The target is the polymer-forming cytoskeletal protein from Chloroflexota.

Target sequence: MFTRNVRPEPDAIEVVIGPRARFSGQLQCEASIRIDGVVDQGHIETPSNVIITETATVQCDIKARVVSIRGKFKGVIQAERVELLDGSQVAGVLNVNSFYMDETVVMRAAVNIRADASAEIKPPSPPANPNIPVVQEGKSTQTPTEPP

Starting minibinder sequence: GRTRLLSLDERRLASLWLELIRRDGRAYLIIRHGDRRFEIPLDPAEADEVQVTVERNVEGGERYQILRIDN

Computed backbone of the complex, before any changes:
């Protein structure tokens, strides 16, 4: 009878940069990272999540699975998804498969959206929205325009 | 590529979702703004990636939102 290995949850927090901390440099771990403080420069990498809370001011490059941002961010992100949440301020370049932002977000960024290579045909799947879907097929497409 | 400018209704700022999907061998940029949904078909050369420049700001007490789609 084989004993099953117990692994930590992939989204467990492994590193916290606290609200009065300042970090600069290279940070790599396997689990998630929460940032409440200042990151001046560097590179932060995890196959898991990076959580930038409302007290944080971050300027660096990030590679992660999901980056969620409530604070201030400037830099380059490579991720599967970036979520800009209420109150965040973001600038730079976001390289993602999908992108979300709340209504109060202030930003100016280039969002490079890549097709998800692992994805089949899937319907649009925004974050947990229970509203009745508004079905707009491609029959009367948005007319792309220069400014009128 | 092509550049398209999409100005969304700034009177009601809402959530924004951007995603690239493939359907029947064609790529689409999906934009959800609040409860509105737009599907923008892309040229085959852009099937794997599209750049959307997103600007949302407040100037002089007015809010605005502009999406510039480069493909």
């Amino acid at each position: 009878m084989f004993t099953r290995n117990v692994r930590p949850e992939p989204d467990a927090i492994e590193v916290v940069i606290g609200p009065r901390a300042r970090f600069s440099g290279q940070l790599q771990c396997e689990a998630s990272i929460r940032i409440d403080g200042v990151v001046d420069q560097g590179h932060i990498e995890t196959p898991s999540n990076v959580i930038i809370t409302e007290t944080a001011t971050v300027q660096c490059d990030i590679k992660a699975r999901v980056v969620s941002i409530r604070g201030k961010f400037k830099g380059v992100i490579q991720a599967e998804r970036v979520e800009l949440l209420d109150g965040s301020q973001v600038a730079g370049v976001l390289n993602v498969n999908s992108f979300y932002m709340d209504e109060t977000v202030v930003m100016r960024a280039a969002v490079n959206i890549r097709a998800d290579a692992s994805a089949e045909i899937k319907p649009p799947s925004p974050p947990a929205n229970p509203n009745i879907p508004v079905v707009q097929e491609g029959k009367s497409t948005q007319t792309p325009t220069e400014p009128p | 590529g092509r550049t398209r400018l999409l100005s969304l209704d700034e009177r009601r700022l809402a959530s924004l979702w951007l995603e690239l999907i493939r359907r029947d061998g064609r790529a689409y940029l999906i934009i959800r703004h609040g409860d509105r949904r737009f599907e923008i078909p892309l040229d085959p050369a852009e099937a794997d990636e599209v750049q959307v420049t997103v600007e949302r700001n407040v100037e002089g007490g007015e809010r605005y939102q502009i999406l510039r789609i480069d493909n």

All structures and mutation effects described here are inferred from computer predictions, not measured.

## Variant 1: E55Q + Q65W

Against the target, E55Q + Q65W is predicted to perform far worse than the starting design. Binder E55 forms a salt bridge with target R108, whereas neutral Q55 hardly reaches it. On another binder strand, bulky W65 settles against target M101 and E103, and the pose shifts. Lost charge pairing, added bulk or both could be responsible, and the starting design is kept.

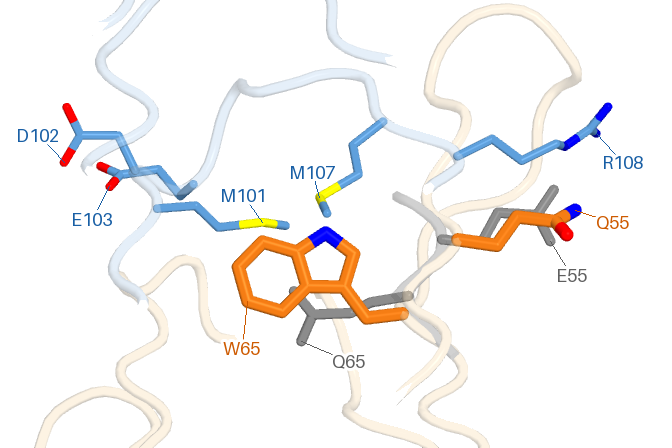
E55Q + Q65W near target M101, E103 and R108, with the old binder laid onto the new pose, old side chains gray, new ones orange and target residues blue. Dashes in these pictures mark polar contacts in a single prediction; some don't hold up in repeat predictions, and the text doesn't count them.

## Variant 2: A14N + S15N

Modeling suggests that with A14N + S15N the binder roughly retains its affinity. In this binder loop, position 14 still only brushes target D102 and E103, and N15 rests against target Y100 as serine does. The loop seems to tolerate small polar side chains, but neither mutation is adopted.

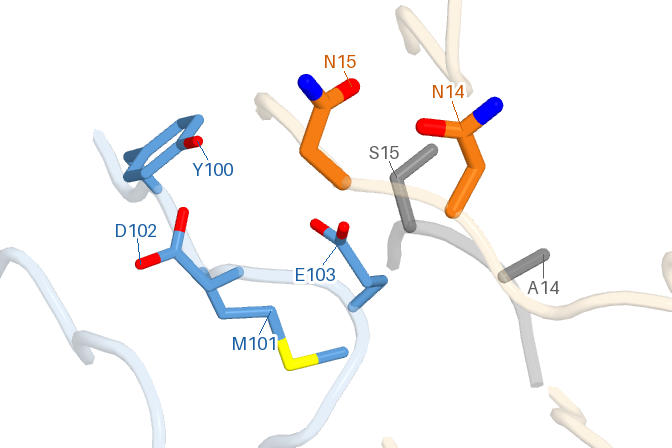
A14N + S15N beside target Y100, D102 and E103.

## Variant 3: S15N + L18Y

After S15N + L18Y, the binder is expected to show a large loss in affinity. Binder L18 hydrogen-bonds to target F99 backbone to backbone and lies against target F99 and I113. Tyrosine keeps these contacts in a shifted pose. Since S15N is tolerated alongside A14N, the large, polar-tipped ring may fit this hydrophobic site poorly, though it is not tested alone.

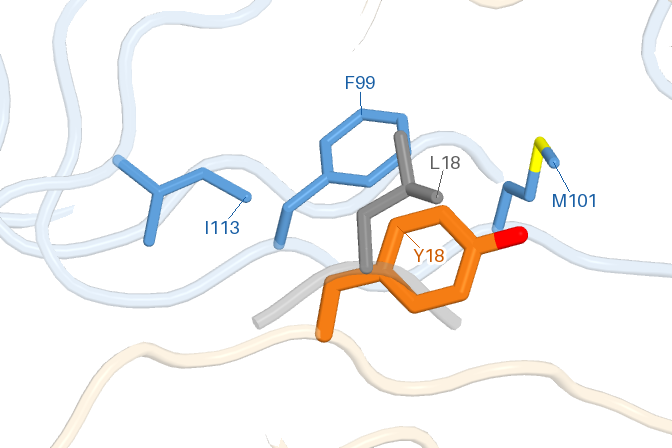
L18Y beside target F99, M101 and I113.

## Variant 4: E49L + V52K

In the modeled complex, E49L + V52K is a strongly affinity-reducing change, and the binder can no longer be placed reliably. In the starting design, binder E49 lies against target R114, and binder V52 pairs its backbone with target V111. Lysine may bring a charge into a hydrophobic seam between strands, but its effect cannot be separated from that of E49L.

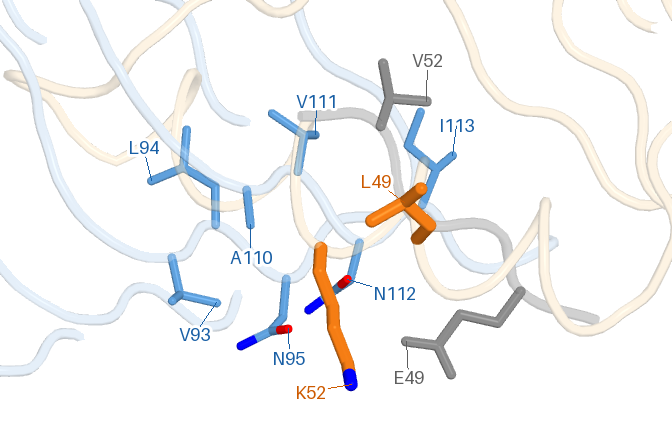
E49L + V52K laid onto the earlier design's pose, near target V93, V111 and I113.

## Variant 5: R4W + D24M

The R4W + D24M variant is predicted to perform worse than the best design so far, still the starting sequence. Neither binder position has a stable contact with the target, before or after. Charged side chains become hydrophobic and the pose shifts, but the contacts offer no clear explanation.

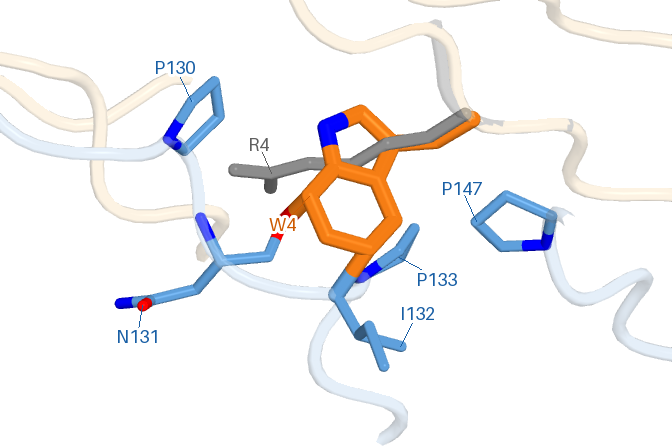
R4W near target P130, I132 and P133, with the old binder laid onto the new pose.

## Variant 6: R22E + V50P

Modeling suggests that R22E + V50P costs the binder much of its affinity. Binder position 22 makes no lasting contact. Binder P50 keeps valine's packing and a backbone hydrogen bond with target I113, but nearby binder D48 loses its backbone bond to target A115. Proline lacks an amide hydrogen and constrains the chain, so it may fray this end of the strand pairing.

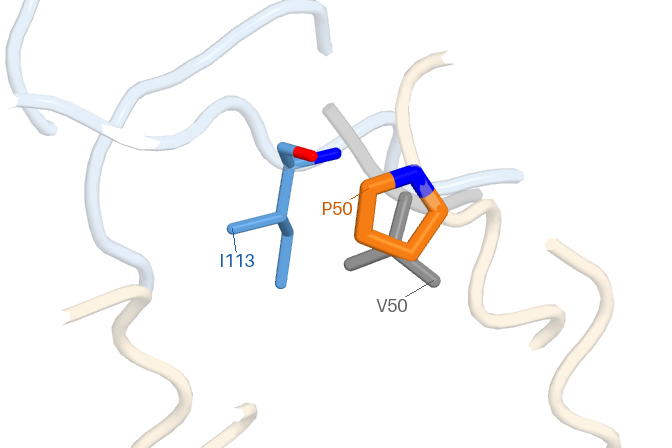
V50P beside target I113, with the old binder laid onto the new pose.

## Variant 7: R22E + V54L

After R22E + V54L, a loss in affinity is expected. Binder E22 only grazes target A119. Binder L54 keeps valine's contact with target M107 and its backbone bond to A109, and also reaches target F99 and M101. As the pose shifts, binder L20 gains backbone bonding to target N97, but binder Q51 loses its packing against target A110 and its hydrogen bond to N112. Extra bulk may improve local packing at the expense of the fit further along the strand.

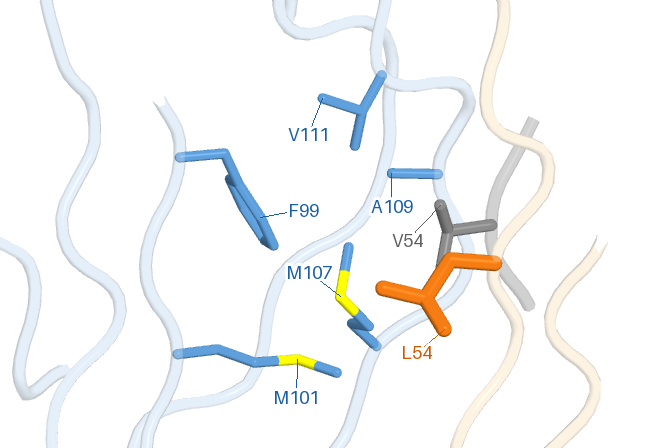
V54L among target F99, M101, M107 and A109.

## Variant 8: L16I + R32L

For the computed complex, L16I + R32L is an essentially affinity-neutral change and is not kept. Binder I16 preserves leucine's backbone bond and packing with target M101, as suits a similar hydrophobic side chain. Binder position 32 gives up target P126 and only skims I132, and binder W17 loses target P127. These contacts with target prolines therefore appear dispensable.

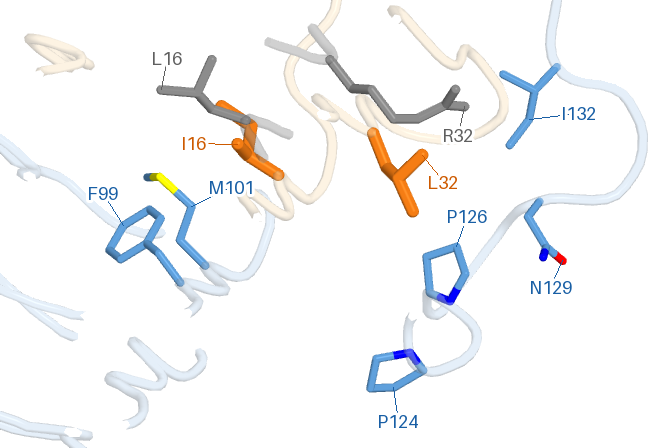
L16I + R32L with target M101, P126 and I132.

## Variant 9: T3H + E55Y

Against the target, T3H + E55Y is predicted to fare worse than the best design so far. Binder position 3 has no consistent partner. Binder Y55 still lies along target R108 but cannot form glutamate's salt bridge. Together with the E55Q variant, this suggests a preference for an acid here, although both carry a second mutation.

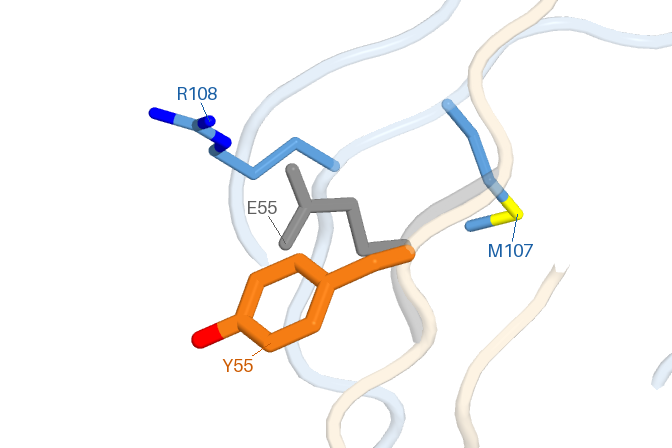
E55Y beside target M107 and R108.

## Variant 10: L18K + R23K

Modeling indicates that with L18K + R23K the binder loses a great deal of affinity, and no dependable pose emerges. R23K conserves the charge of a binder residue with no regular target contact. L18K puts a charge where leucine meets target F99 and I113. The cost of removing water from lysine in such a hydrophobic site is a plausible explanation.

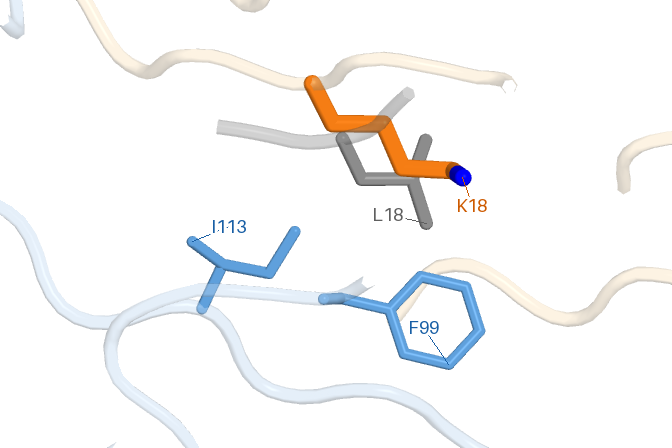
L18K beside target F99 and I113.

## Variant 11: Q51E + N57D

After Q51E + N57D, the binder is expected to show lower affinity. Binder E51 still touches target A110 and N112 but lacks glutamine's hydrogen bond to N112. Binder position 57 remains at the fringe of target V106. Both mutations turn an amide into an acid, and the loss of a hydrogen-bond donor at 51 may contribute.

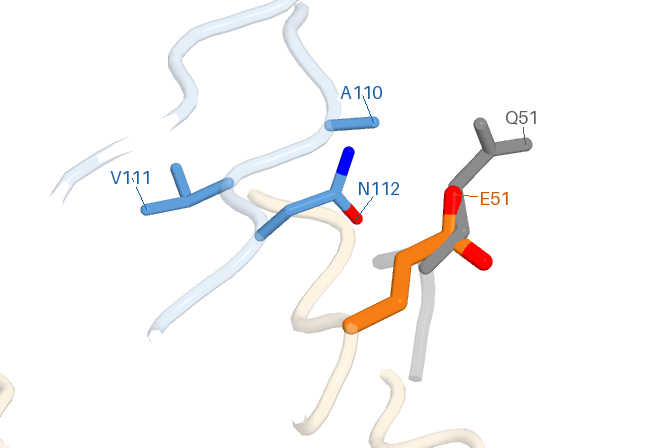
Q51E beside target A110, V111 and N112.

## Variant 12: L13H + F38S

L13H + F38S is predicted to be roughly affinity-neutral, so the starting design stays. Binder position 13 makes only glancing contact with target E103 in either form. Shrinking binder F38 to serine removes its packing against target Q142, which suggests that this aromatic contact adds little.

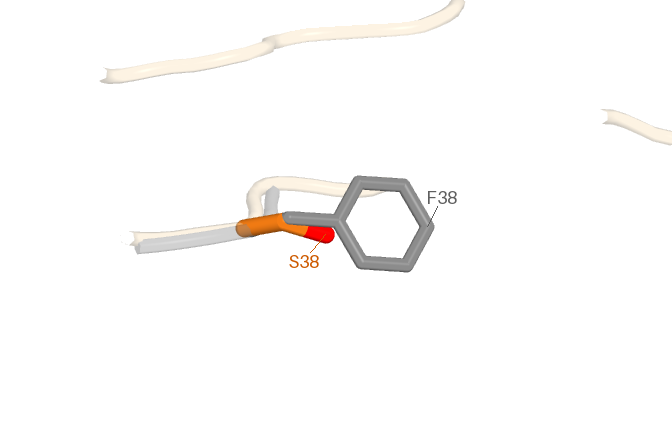
F38S, with the old binder laid onto the new pose and no target residue close enough to draw.

## Variant 13: W17F + L18M

The W17F + L18M variant is predicted to perform better than the starting design and becomes the best design so far. Binder F17 keeps target S98 and Y100 while giving up tryptophan's contacts with R81, P126 and P127. Binder M18 retains the backbone bond to target F99 and the packing against F99 and I113, and now also reaches target V111.

Flexible, nonpolar methionine may fill the space between these target strands in a way that rigid tyrosine and charged lysine cannot. The smaller ring at 17 may also help, and both mutations are carried forward.

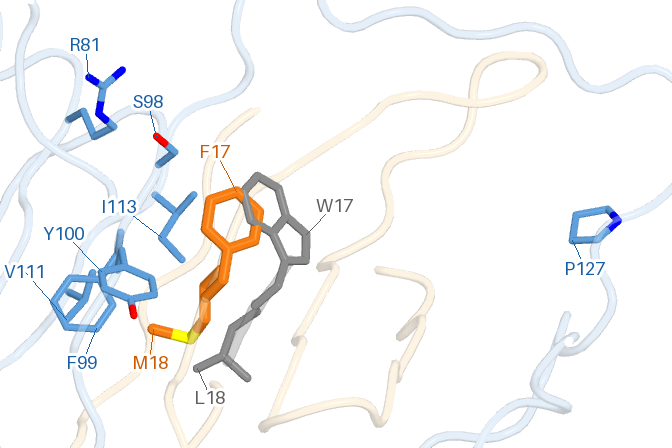
W17F + L18M among target S98, F99, Y100, V111 and I113.

## Variant 14: L13E + D24E

Modeling suggests that adding L13E + D24E leaves affinity about the same. Binder E13 now rests against target E103, while binder position 24 still has no stable partner. Binder R63 gains a hydrogen bond to the backbone of target E103 and contact with T104. Repulsion between the glutamates might offset these gains, and the mutations are dropped.

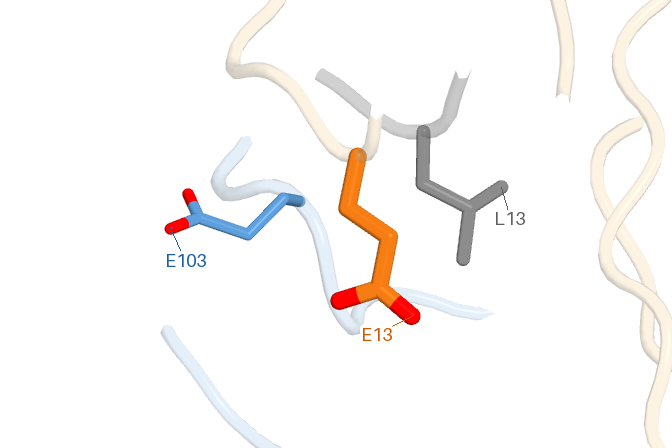
L13E beside target E103.

## Variant 15: L29R + V52S

After L29R + V52S, a large drop in affinity is expected, and the pose becomes uncertain. Beforehand, binder L29 sits just within reach of target I113, and binder V52 pairs with the backbone of target V111. Both mutations replace hydrophobic side chains with polar ones. As with the V52K variant, this may disturb the seam with the target or the binder's own fold.

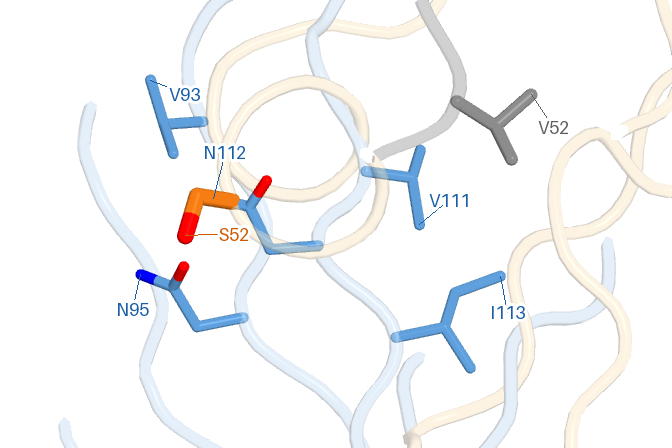
V52S laid onto the earlier design's pose, near target V93, V111 and I113.

## Variant 16: E49S + V58N

In the modeled complex, E49S + V58N is an affinity-enhancing change, and both mutations join the best design so far. Binder S49 largely withdraws from target R114. In a binder loop, N58 trades valine's contact with target V106 for a hydrogen bond to the backbone of target E103. Neighboring binder E59 takes over the V106 contact and hydrogen-bonds to target Q89. The loop thus seems to gain polar anchors while still covering the valine, though S49 may share the credit.

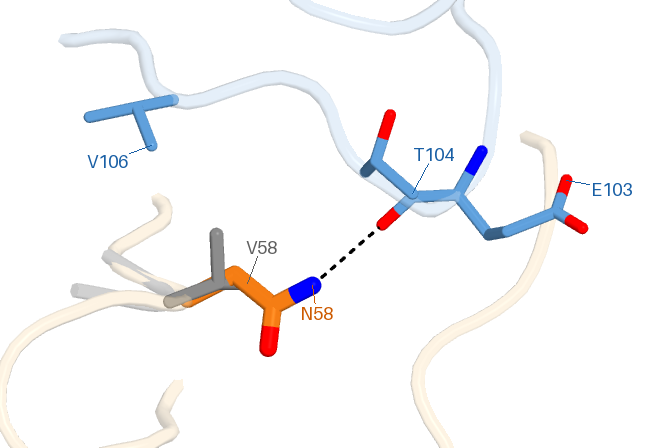
V58N near target E103, T104 and V106, with the old binder laid onto the new pose.

## Variant 17: L20I + R56Q

Against the target, L20I + R56Q is predicted to perform worse than the best design so far and is not kept. Binder I20 stays on target A115 but exchanges R114 for I113. Binder Q56 preserves arginine's hydrogen bonds and adds another to the backbone of target V105, yet no longer lies against target E103. Binder E59 also loses its bond to target Q89. Long, positive arginine may better complement the acidic target loop, although L20I could also matter.

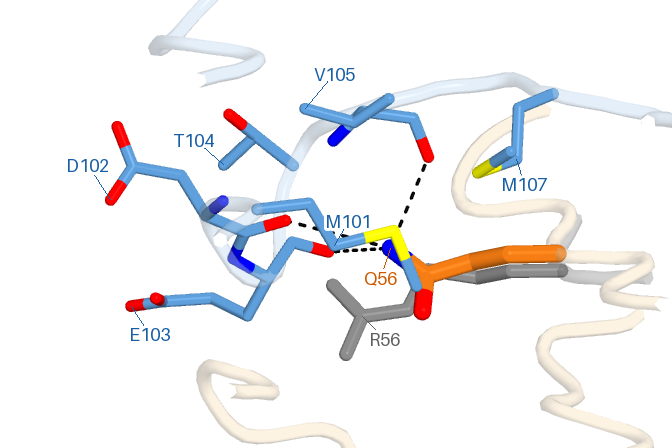
R56Q near target M101, D102, E103 and V105, with the old binder laid onto the new pose.

## The resulting design

The best design overall carries W17F + L18M + E49S + V58N. It is predicted to bind better than the starting design, and its interface is modeled with confidence.

Final sequence: GRTRLLSLDERRLASLFMELIRRDGRAYLIIRHGDRRFEIPLDPAEADSVQVTVERNNEGGERYQILRIDN

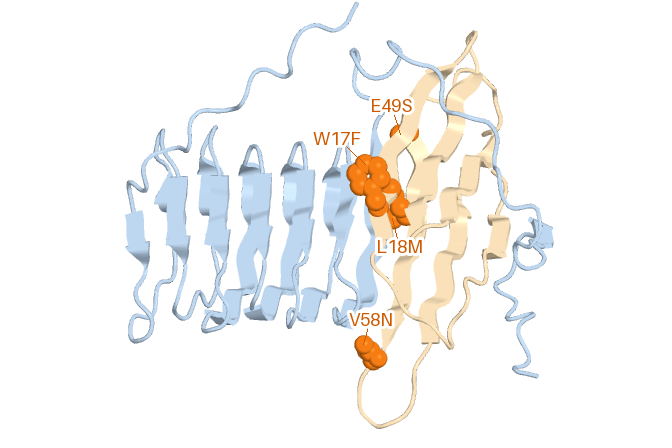
The whole final complex, with the target pale blue, the binder pale orange and side chains that differ from the start as orange spheres.

## What the target asks of a binder

The predictions favor a binder that pairs its strands with the target's. Binder positions 16 and 18 bond to the backbone of target M101 and F99, while binder 48, 50, 52, 54 and 56 follow the target backbone from A115 to M107. Because mutations come in pairs, the side-chain preferences remain inferences.

At the center, the models favor nonpolar binder residues: leucine or isoleucine at 16, phenylalanine at 17 together with methionine at 18, and valines at 50, 52 and 54. Around them they favor glutamine at 51 for target N112, glutamate at 55 near target R108 (although the final model shows no salt bridge), and arginine at 56 for the target's D102–E103 loop. Asparagine at 58, introduced with serine at 49, bonds to that same loop.

The predictions argue against lysine or tyrosine at binder position 18, proline at 50, an acid at 51, polar residues at 52 and extra bulk at 54. The outlying contacts of binder 32 and 38 appear expendable, and new contacts seem worth little if they disturb the fit along the paired strands.